# Redesigning an antibody Fv against a bacterial YCII-related protein

The target was a bacterial YCII-related domain-containing protein. Its site was a largely helical surface that mixed polar, charged and hydrophobic side chains.

Target sequence: MSDVTHYLYKIQPSRPEMLTHGPTPKEAEIVSQHFAYLKQLTEQGVVILAGRTLNTDESSFGIVILQADSETTARQVMNHDPAVKHEVMHAELFPYRIALMAQNDGP

Starting Fv: VH: EVKLQQSGAELVKPGASVKLSCTASGFTLRNYFIHWVKQRPGQGLEWIGRILLKRDSTKYDPKFQGKATITVDMYSNIAYLRLTSLTSEDTAVYYCGRWFYIEDASLWGAGTTVTVSS VL: DIELTQSPSSVPVTLGESVSISCRSSTSLGNDEYSGEFYWFLQRPGQSPQLLIYYVSLRFSGVSDRFSGSGSGTDFTLRISRVEAGDFGVYYCLQDFQSPLTFGSGTKLEIK

Co-folded model of the target and the binder:
């Protein structure tokens, strides 16, 4: 594990009705902060990719793929996510290998 | 223990250049956005730009393009702001900052006063 | 560039009173999915600025719960309850939704 440089955390709503009936005002505020957190980490190069499935049933999930030098650091990134910290979502961390990635053609 | 220490006051003549330093202790500058902010006497805060050495990424407010250059020396862990073609409009306090990454990571230097006087 | 206009520009306050500071953006700071790259700073006399509120409403570590942030779109508010002597200074909002980052015009909180 000393050679692991990427991690993935899988993230899902703590309250499933957030997807089917919409978020409460507090949930919407935290989800907005969660997006800002991930956007800034992506700009910093810590987050490689963040996204979610578009289905609304209980199989829905999001993923965050990140770079870190240790599992401890990766877990700090996951736990500081506002959605995780405030329990609007729950998350699970995995060591991860990026096996293939499409090249960005750029403008 | 984590801090940014800025260089001392500068008195400079119009047309000259000056290079201000911001030394990081307790963390590596390479891994964080480092911002520079200008505050003229009695006035508000103006964002100059930021650097992230890890991604070789530097951004400026367009009105400081050509006036300001932001760099980092990773061996000394010092961020620099170079100001050129100084005028009285450049008389200000200049702050460096590390901010907005995670809730516990916001930090400002004490500022460096630059006075441009004939 | 996004302009942030703060109001009032100055407000005299008696110790123990509550006050609200407004910051209005020239354009909406967000989209259908998020609005959260908005911050509040306090600059006490003779000091560098310090972060109070990040992501609209989250208090920075060590900031009293007397401070609360709220808002969305173009309108944002910082509320300070039970004003104390250490709260006097100039408050600035900041947006990082769109480059360049821009500070608000400032609101000076001063003793009445």
């Amino acid at each position: 594990m000393s050679d692991v440089t990427h991690y993935l955390y899988k993230i899902q709503p703590s309250r499933p009705e957030m997807l089917t009936h919409g978020p409460t005002p507090k949930e919407a505020e935290i989800v907005s902060q969660h997006f800002a957190y991930l956007k800034q980490l992506t700009e910093q190069g810590v987050v490689i990719l963040a996204g979610r499935t578009l289905n609304t049933d209980e199989s829905s999930f999001g993923i965050v793929i990140l770079q870190a030098d240790s599992e401890t650091t990766a877990r700090q990134v996951m736990n500081h996510d506002p959605a995780v910290k405030h329990e609007v979502m729950h998350a699970e961390l995995f060591p991860y290998r990026i096996a293939l990635m499409a090249q960005n053609d750029g403008p | 223990e984590v801090k940014l220490q800025q260089s001392g006051a500068e008195l400079v003549k119009p047309g000259a250049s000056v290079k201000l330093s911001c030394t990081a202790s307790g963390f590596t500058l390479r891994n964080y956005f480092i911002h520079w902010v200008k505050q003229r006497p009695g006035q508000g805060l103006e964002w100059i730009g930021r650097i992230l050495l890890k991604r070789d990424s530097t951004k400026y407010d367009p009105k400081f393009q050509g006036k300001a250059t932001i760099t980092v020396d990773m061996y000394s862990n010092i961020a620099y702001l170079r100001l050129t073609s100084l005028t009285s409009e450049d008389t200000a306090v200049y702050y460096c900052g590390r901010w907005f990454y995670i809730e516990d990571a916001s930090l400002w230097g004490a500022g460096t006063t630059v006075t441009v006087s004939s | 560039d996004i302009e942030l206009t703060q109001s009032p520009s100055s407000v005299p306050v008696t110790l123990g009173e509550s006050v609200s500071i407004s910051c209005r953006s020239s354009t909406s700071l967000g989209n259908d999915e998020y609005s959260g790259e908005f911050y509040w700073f306090l600059q006490r006399p003779g000091q560098s600025p310090q972060l109070l509120i990040y992501y609209v409403s989250l208090r920075f570590s060590g900031v009293s719960d007397r401070f609360s942030g709220s808002g969305s779109g173009t309108d944002f508010t910082l509320r300070i309850s039970r004003v104390e002597a250490g709260d006097f200074g100039v408050y600035y909002c900041l947006q990082d939704f769109q480059s360049p980052l821009t500070f608000g015009s400032g609101t000076k909180l001063e003793i009445k």

Structures and binding outcomes all came from a model's predictions, with nothing measured. Numbering ran sequentially along each chain, without an antibody numbering scheme. Below, binder residues carry a heavy-chain or light-chain label, and unlabelled residues belong to the target.

## Design 1

Heavy-chain R55E and Y101F came first. The CDR-H2 arginine had hydrogen-bonded to the T42 backbone and rested on G45; the CDR-H3 tyrosine had packed against L41, Q44 and V46.

Predicted affinity was lower than at the start, and no reliable pose emerged. Glutamate cannot donate the arginine's hydrogen bond, a plausible cost, though the lost tyrosine hydroxyl may also have mattered.

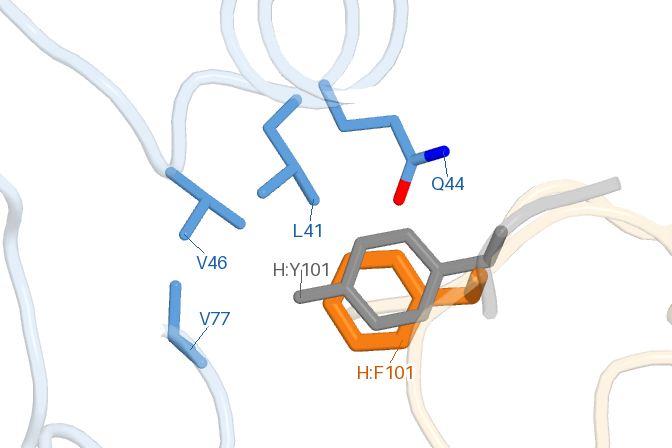
Heavy-chain Y101F near L41, Q44 and V46, with the old side chain gray, the new one orange and target residues blue. Throughout, dashed lines are the polar contacts of just the one model drawn; the text counts only contacts that most of the models share.

## Design 2

Light-chain Y34M and L58G replaced a CDR-L1 tyrosine lying against S32, F35 and K39 and a CDR-L2 leucine touching Q33.

The design was far inferior by the score. Its placement was uncertain, but removing both a ring and a branched side chain probably sacrificed packing.

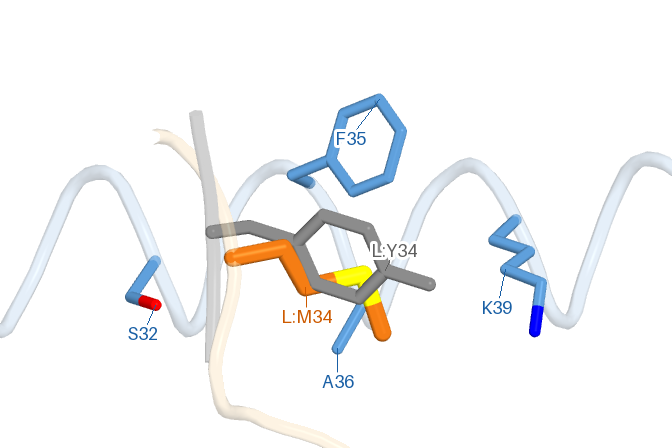
Light-chain Y34M beside S32, F35, A36 and K39.

## Design 3

Light-chain Y34R changed the same tyrosine, alongside light-chain Y55N. The latter tyrosine, in CDR-L2, had covered Q33, A36 and Y37, hydrogen-bonding to Q40 and, through its backbone, to Q33.

The pair was predicted to be strongly deleterious, and the model settled on no pose. Arginine may have repelled K39, while asparagine was probably too short to replace the ring's contacts.

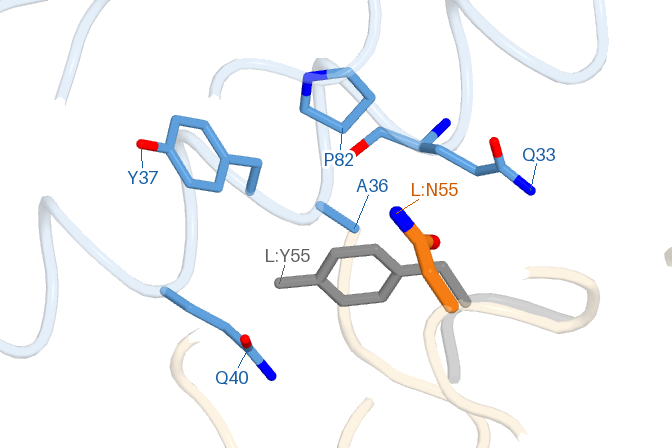
Light-chain Y55N overlaid on the earlier pose, near Q33, A36, Y37 and Q40.

## Design 4

Heavy-chain Y101F joined light-chain Y34L and S35L. The tyrosines had packed around Q44 and F35, respectively, and the serine's backbone had bonded to S32.

This design was predicted to bind more weakly, with no dependable geometry. All three swaps removed hydroxyls, perhaps unhelpfully on such a polar surface, and leucine may have crowded the serine's place.

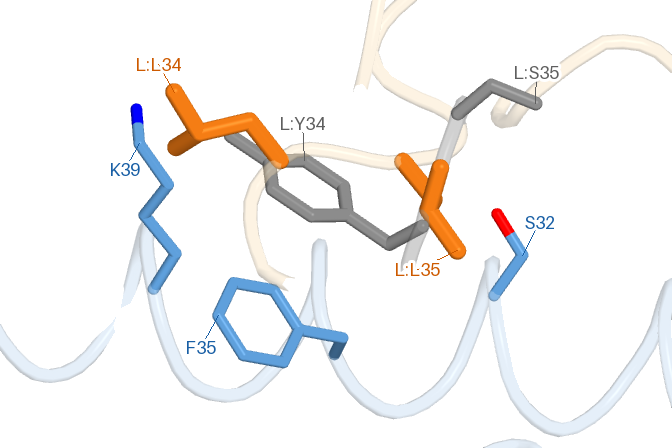
Light-chain Y34L and S35L overlaid on the earlier pose, with S32, F35 and K39.

## Design 5

Heavy-chain I102F enlarged a CDR-H3 residue resting on Y37 and H80. Light-chain E37G removed a CDR-L1 glutamate that formed a salt bridge with K39 but sat near the like-charged E43.

The swaps were expected to reduce affinity, and the pose was unresolved. Losing the salt bridge or fitting a bulkier ring could have outweighed any relief from repulsion.

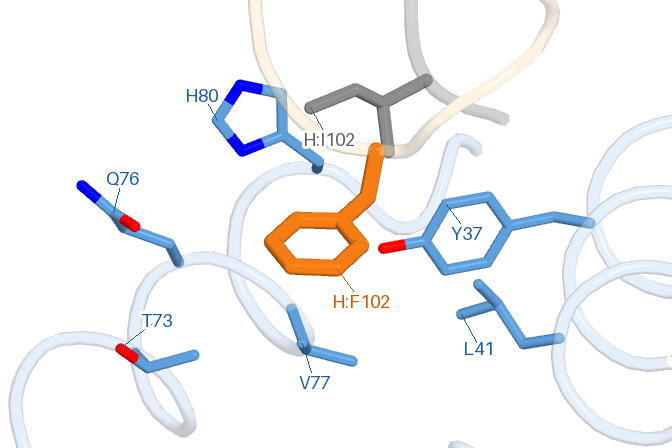
Heavy-chain I102F among Y37, L41, V77 and H80.

## Design 6

Heavy-chain K54N altered a CDR-H2 lysine that grazed Q44 and G45, and light-chain E33D shortened a CDR-L1 glutamate that brushed S32 and F35.

Predicted affinity was much lower, without a trustworthy pose. Such faint original contacts did not explain the drop.

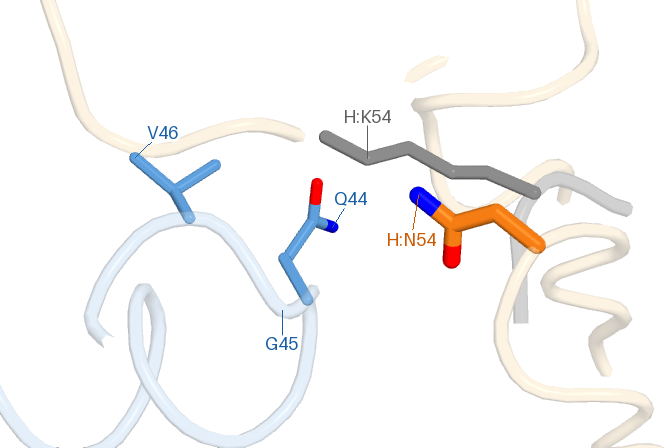
Heavy-chain K54N near Q44, G45 and V46.

## Design 7

Heavy-chain N31H changed a CDR-H1 residue in light contact with Q44. Light-chain Y34D replaced the ring against S32, F35 and K39 with a short acid.

The design was superior by the score and became the incumbent, carrying both swaps forward. Histidine still only skimmed Q44, while aspartate kept the F35 contact and formed a salt bridge with K39. Heavy-chain K54 and R55 gained bonds to the G45 and E43 backbones, and heavy-chain E103 reached H80. Light-chain E37 lost its salt bridge, light-chain S35 a bond to S32, and heavy-chain F33 its E43 contact. The new charge pair plausibly helped, though neither swap was tested alone.

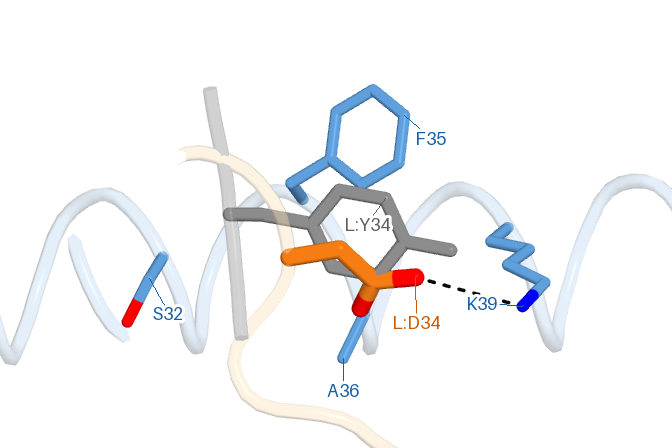
Light-chain Y34D beside S32, F35, A36 and K39.

## Design 8

Heavy-chain R55S and D104M accompanied light-chain D34E. The arginine had bonded to the T42 and E43 backbones, the CDR-H3 aspartate had no persistent contact, and the light-chain aspartate had paired with K39.

The design was predicted to bind far more weakly than the incumbent and could not be placed reliably. Serine probably lacked the arginine's reach, and a longer acid may have fitted K39 less well.

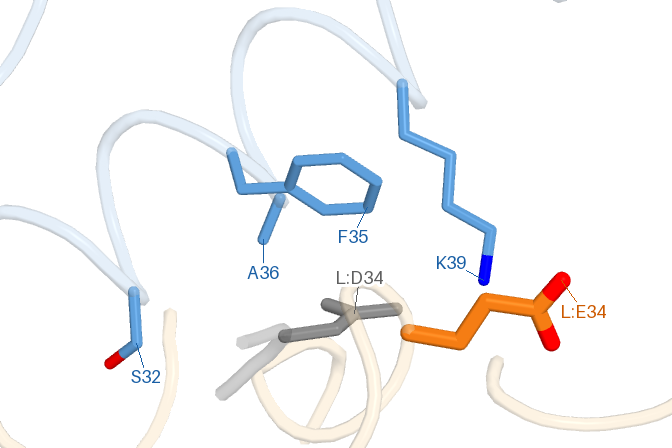
Light-chain D34E overlaid on the earlier pose, near F35 and K39.

## Design 9

Heavy-chain L52N and K54L were combined with light-chain S35A. The CDR-H2 leucine had packed on Q44, and the lysine had bonded to the G45 backbone. The serine had touched S32 and Q33, with a backbone-to-backbone bond to S32.

The set was predicted to be beneficial, and all three swaps entered the incumbent. Asparagine added a bond to the Q44 backbone, leucine covered G45 and V46, and alanine preserved the serine's contacts. Heavy-chain H31 also gained a backbone bond to Q44 and contact with D69. CDR-H2 seemed better matched, with a donor facing exposed backbone and a hydrophobic group facing valine.

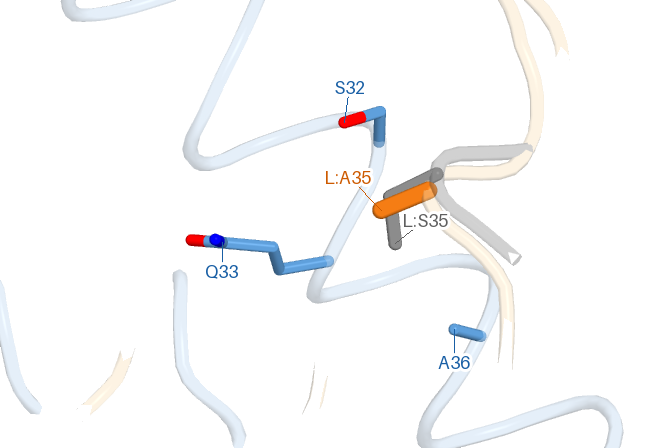
Light-chain S35A next to S32, Q33 and A36.

## Design 10

Heavy-chain F100N and D104G changed CDR-H3 residues that just reached Q40 and H80, respectively. Light-chain E37S replaced the acid lying against Q40 and near E43.

Predicted affinity was lower. Asparagine only grazed Q44, glycine made no lasting contact, and serine scarcely met Q40. Heavy-chain Y101 gained packing on V46 and light-chain D34 on A36, apparently too little to offset three smaller side chains.

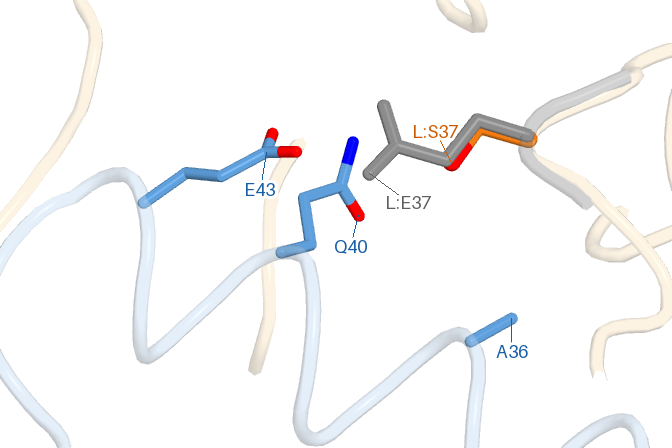
Light-chain E37S near A36, Q40 and E43.

## Design 11

Heavy-chain F33R and F100G removed rings that packed on Q44 from CDR-H1 and brushed Q40 from CDR-H3. Light-chain L58Y enlarged a leucine nestled against Q33, P82 and H86.

The swaps were expected to reduce affinity sharply, and no credible pose remained. Tyrosine may have overfilled the leucine's niche, though either lost ring could also have been responsible.

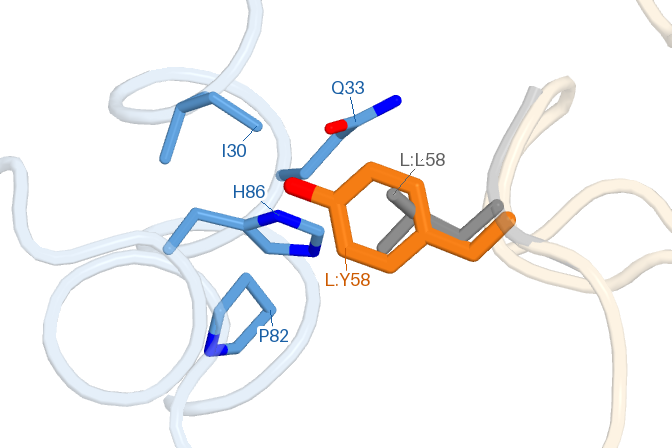
Light-chain L58Y overlaid on the earlier pose, among I30, Q33, P82 and H86.

## Design 12

Heavy-chain F33L changed the ring on Q44, and heavy-chain R55K changed the arginine bonded to the T42 and E43 backbones.

This design was predicted to bind more tightly and became the incumbent with both swaps. Leucine maintained the Q44 contact. Lysine gave up the T42 bond, kept the one to E43 and packed along Q44 and G45. Slimmer side chains of similar character may have seated more closely, but their contributions could not be separated.

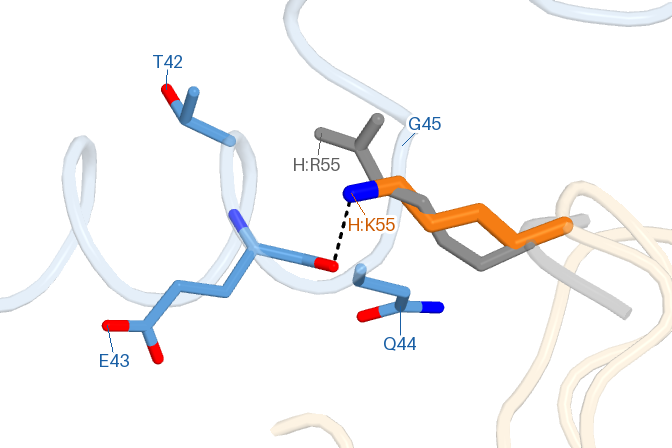
Heavy-chain R55K beside T42, E43, Q44 and G45.

## Design 13

Heavy-chain Y101I and I102Y exchanged neighbours: the tyrosine had lightly touched Y37 and Q40, and the isoleucine had packed on Y37 and H80. Light-chain D34M replaced the acid paired with K39.

The result was inferior by the score. The new isoleucine met Y37, while the new tyrosine packed on Y37, L41 and V77 and bonded to H80 through its backbone. Methionine touched F35, A36 and K39 without a salt bridge, and heavy-chain F100 lost contact with L41. Those losses may have outweighed the added packing.

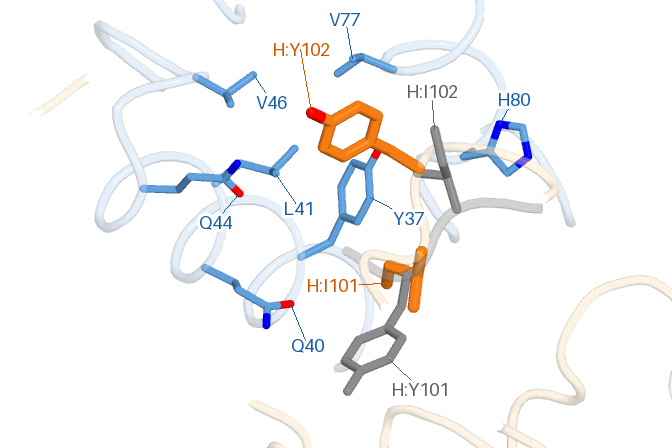
Heavy-chain Y101I and I102Y near Y37, L41, V77 and H80.

## Design 14

Heavy-chain D104N neutralized an aspartate with no stable target contact. Light-chain G36T added a branched side chain where a CDR-L1 glycine had skimmed A36.

The pair was predicted to be highly deleterious, leaving the pose undetermined. Lost contacts offered little explanation; threonine may have strained the loop or crowded the helix.

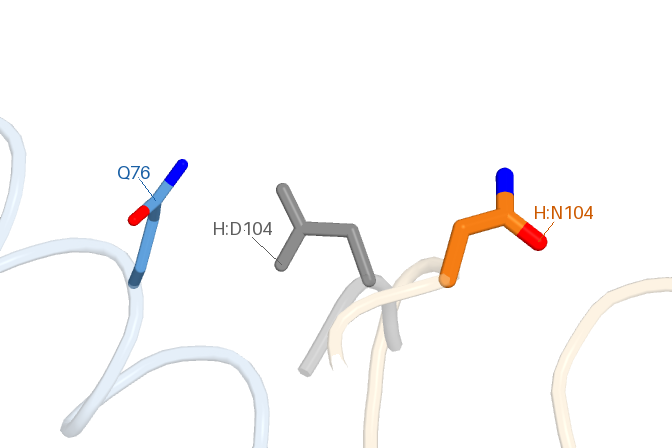
Heavy-chain D104N overlaid on the earlier pose, with Q76.

## Design 15

Heavy-chain R30E and L33V came with light-chain Y54K. The CDR-H1 arginine had no regular contact, the leucine had rested on Q44, and the framework tyrosine had hydrogen-bonded to K85.

Predicted affinity was lower. Glutamate stayed clear of the target and valine retained Q44, but lysine lost the K85 bond, possibly through charge repulsion. Heavy-chain H31 also lost its Q44 bond and A68 contact, and heavy-chain F100 left L41, suggesting a wider loosening.

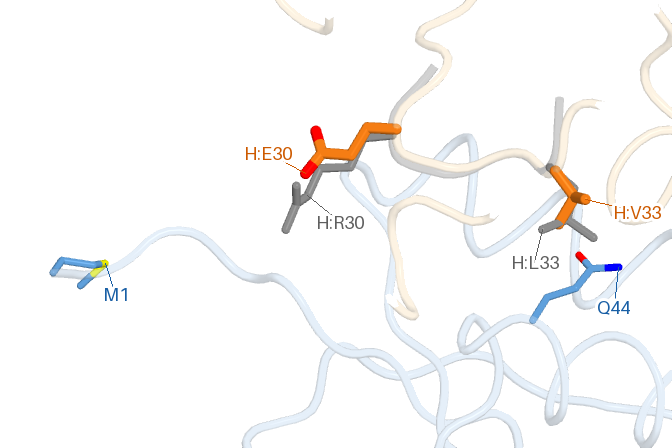
Heavy-chain L33V and R30E, shown with M1 and Q44.

## Design 16

Heavy-chain Y32E changed a CDR-H1 tyrosine grazing Q44. Light-chain D34G and Y39W replaced the partner of K39 and a CDR-L1 tyrosine hydrogen-bonded to Q40.

The design was predicted to bind much more weakly. Glutamate still grazed Q44, glycine merely brushed S32, and tryptophan packed on Q40 without bonding. Light-chain Y55 gained Q40 packing, but heavy-chain I102 lost Y37 and H80. Removing two polar anchors probably unsettled the interface.

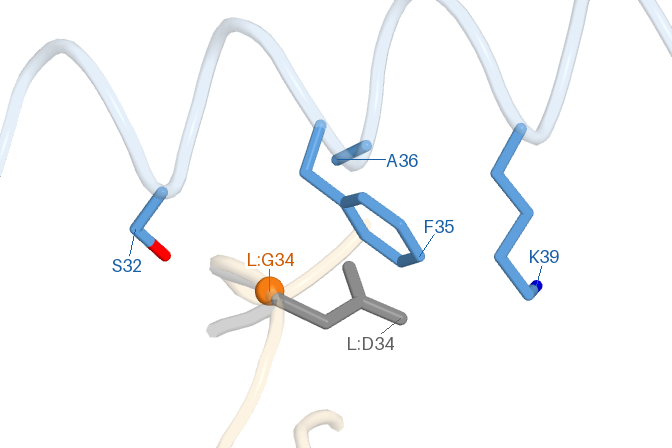
Light-chain D34G near S32, F35, A36 and K39.

## Design 17

Light-chain G36L and S57F enlarged the glycine beside A36 and a CDR-L2 serine hydrogen-bonded to E29 and Q33.

The swaps were expected to reduce affinity greatly, and no convincing pose was found. Phenylalanine could not supply the serine's bonds, and either bulky group may have clashed.

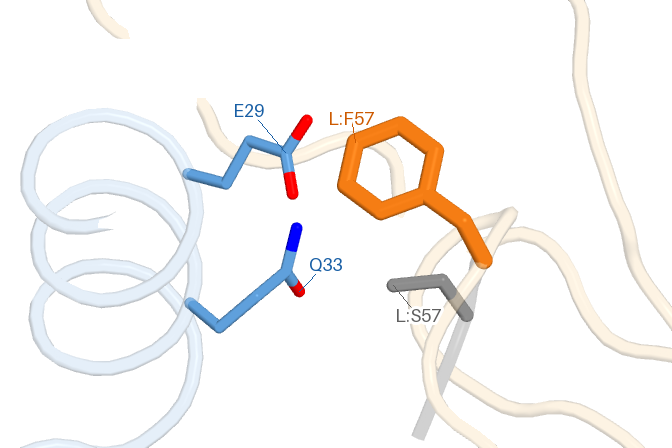
Light-chain S57F facing E29 and Q33.

## What the predictions favored

Design 12 was the best overall, far superior to the start by the score and with a confidently predicted interface. It carried heavy-chain N31H, F33L, L52N, K54L and R55K, plus light-chain Y34D and S35A.

Final Fv: VH: EVKLQQSGAELVKPGASVKLSCTASGFTLRHYLIHWVKQRPGQGLEWIGRINLLKDSTKYDPKFQGKATITVDMYSNIAYLRLTSLTSEDTAVYYCGRWFYIEDASLWGAGTTVTVSS VL: DIELTQSPSSVPVTLGESVSISCRSSTSLGNDEDAGEFYWFLQRPGQSPQLLIYYVSLRFSGVSDRFSGSGSGTDFTLRISRVEAGDFGVYYCLQDFQSPLTFGSGTKLEIK

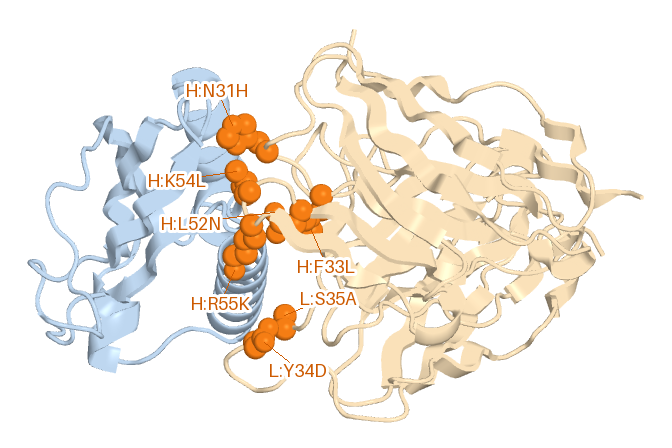
The final complex, with the target pale blue, the binder pale orange and side chains differing from the start as orange spheres.

Because swaps always came in groups, each positional preference remained an inference. Around E43 to V46, the predictions favored backbone hydrogen bonding from heavy-chain H31, N52 and a long, positive K55, flanked by hydrophobic heavy-chain L33 and L54. Heavy-chain F100 covered L41 and Q44, while the aliphatic heavy-chain I102 fitted Y37 and H80.

K39 was best served by acids, light-chain D34 and E37. Q40 took hydrogen bonds from light-chain Y39, Y55 and D96, with that second tyrosine also covering Q33, A36 and Y37. Small light-chain A35 and G36 suited the close approach to the helix. Light-chain S57 and Y54 offered hydroxyls to E29 and Q33 and to K85, respectively, and light-chain L58 packed against P82 and H86.

The predictions argued against bulk at light-chain positions 35, 36, 57 and 58, rings at heavy-chain position 102, and dropping the positive charge at heavy-chain position 55. They also disfavored trading the polar partners of K39 and Q40 for packing alone.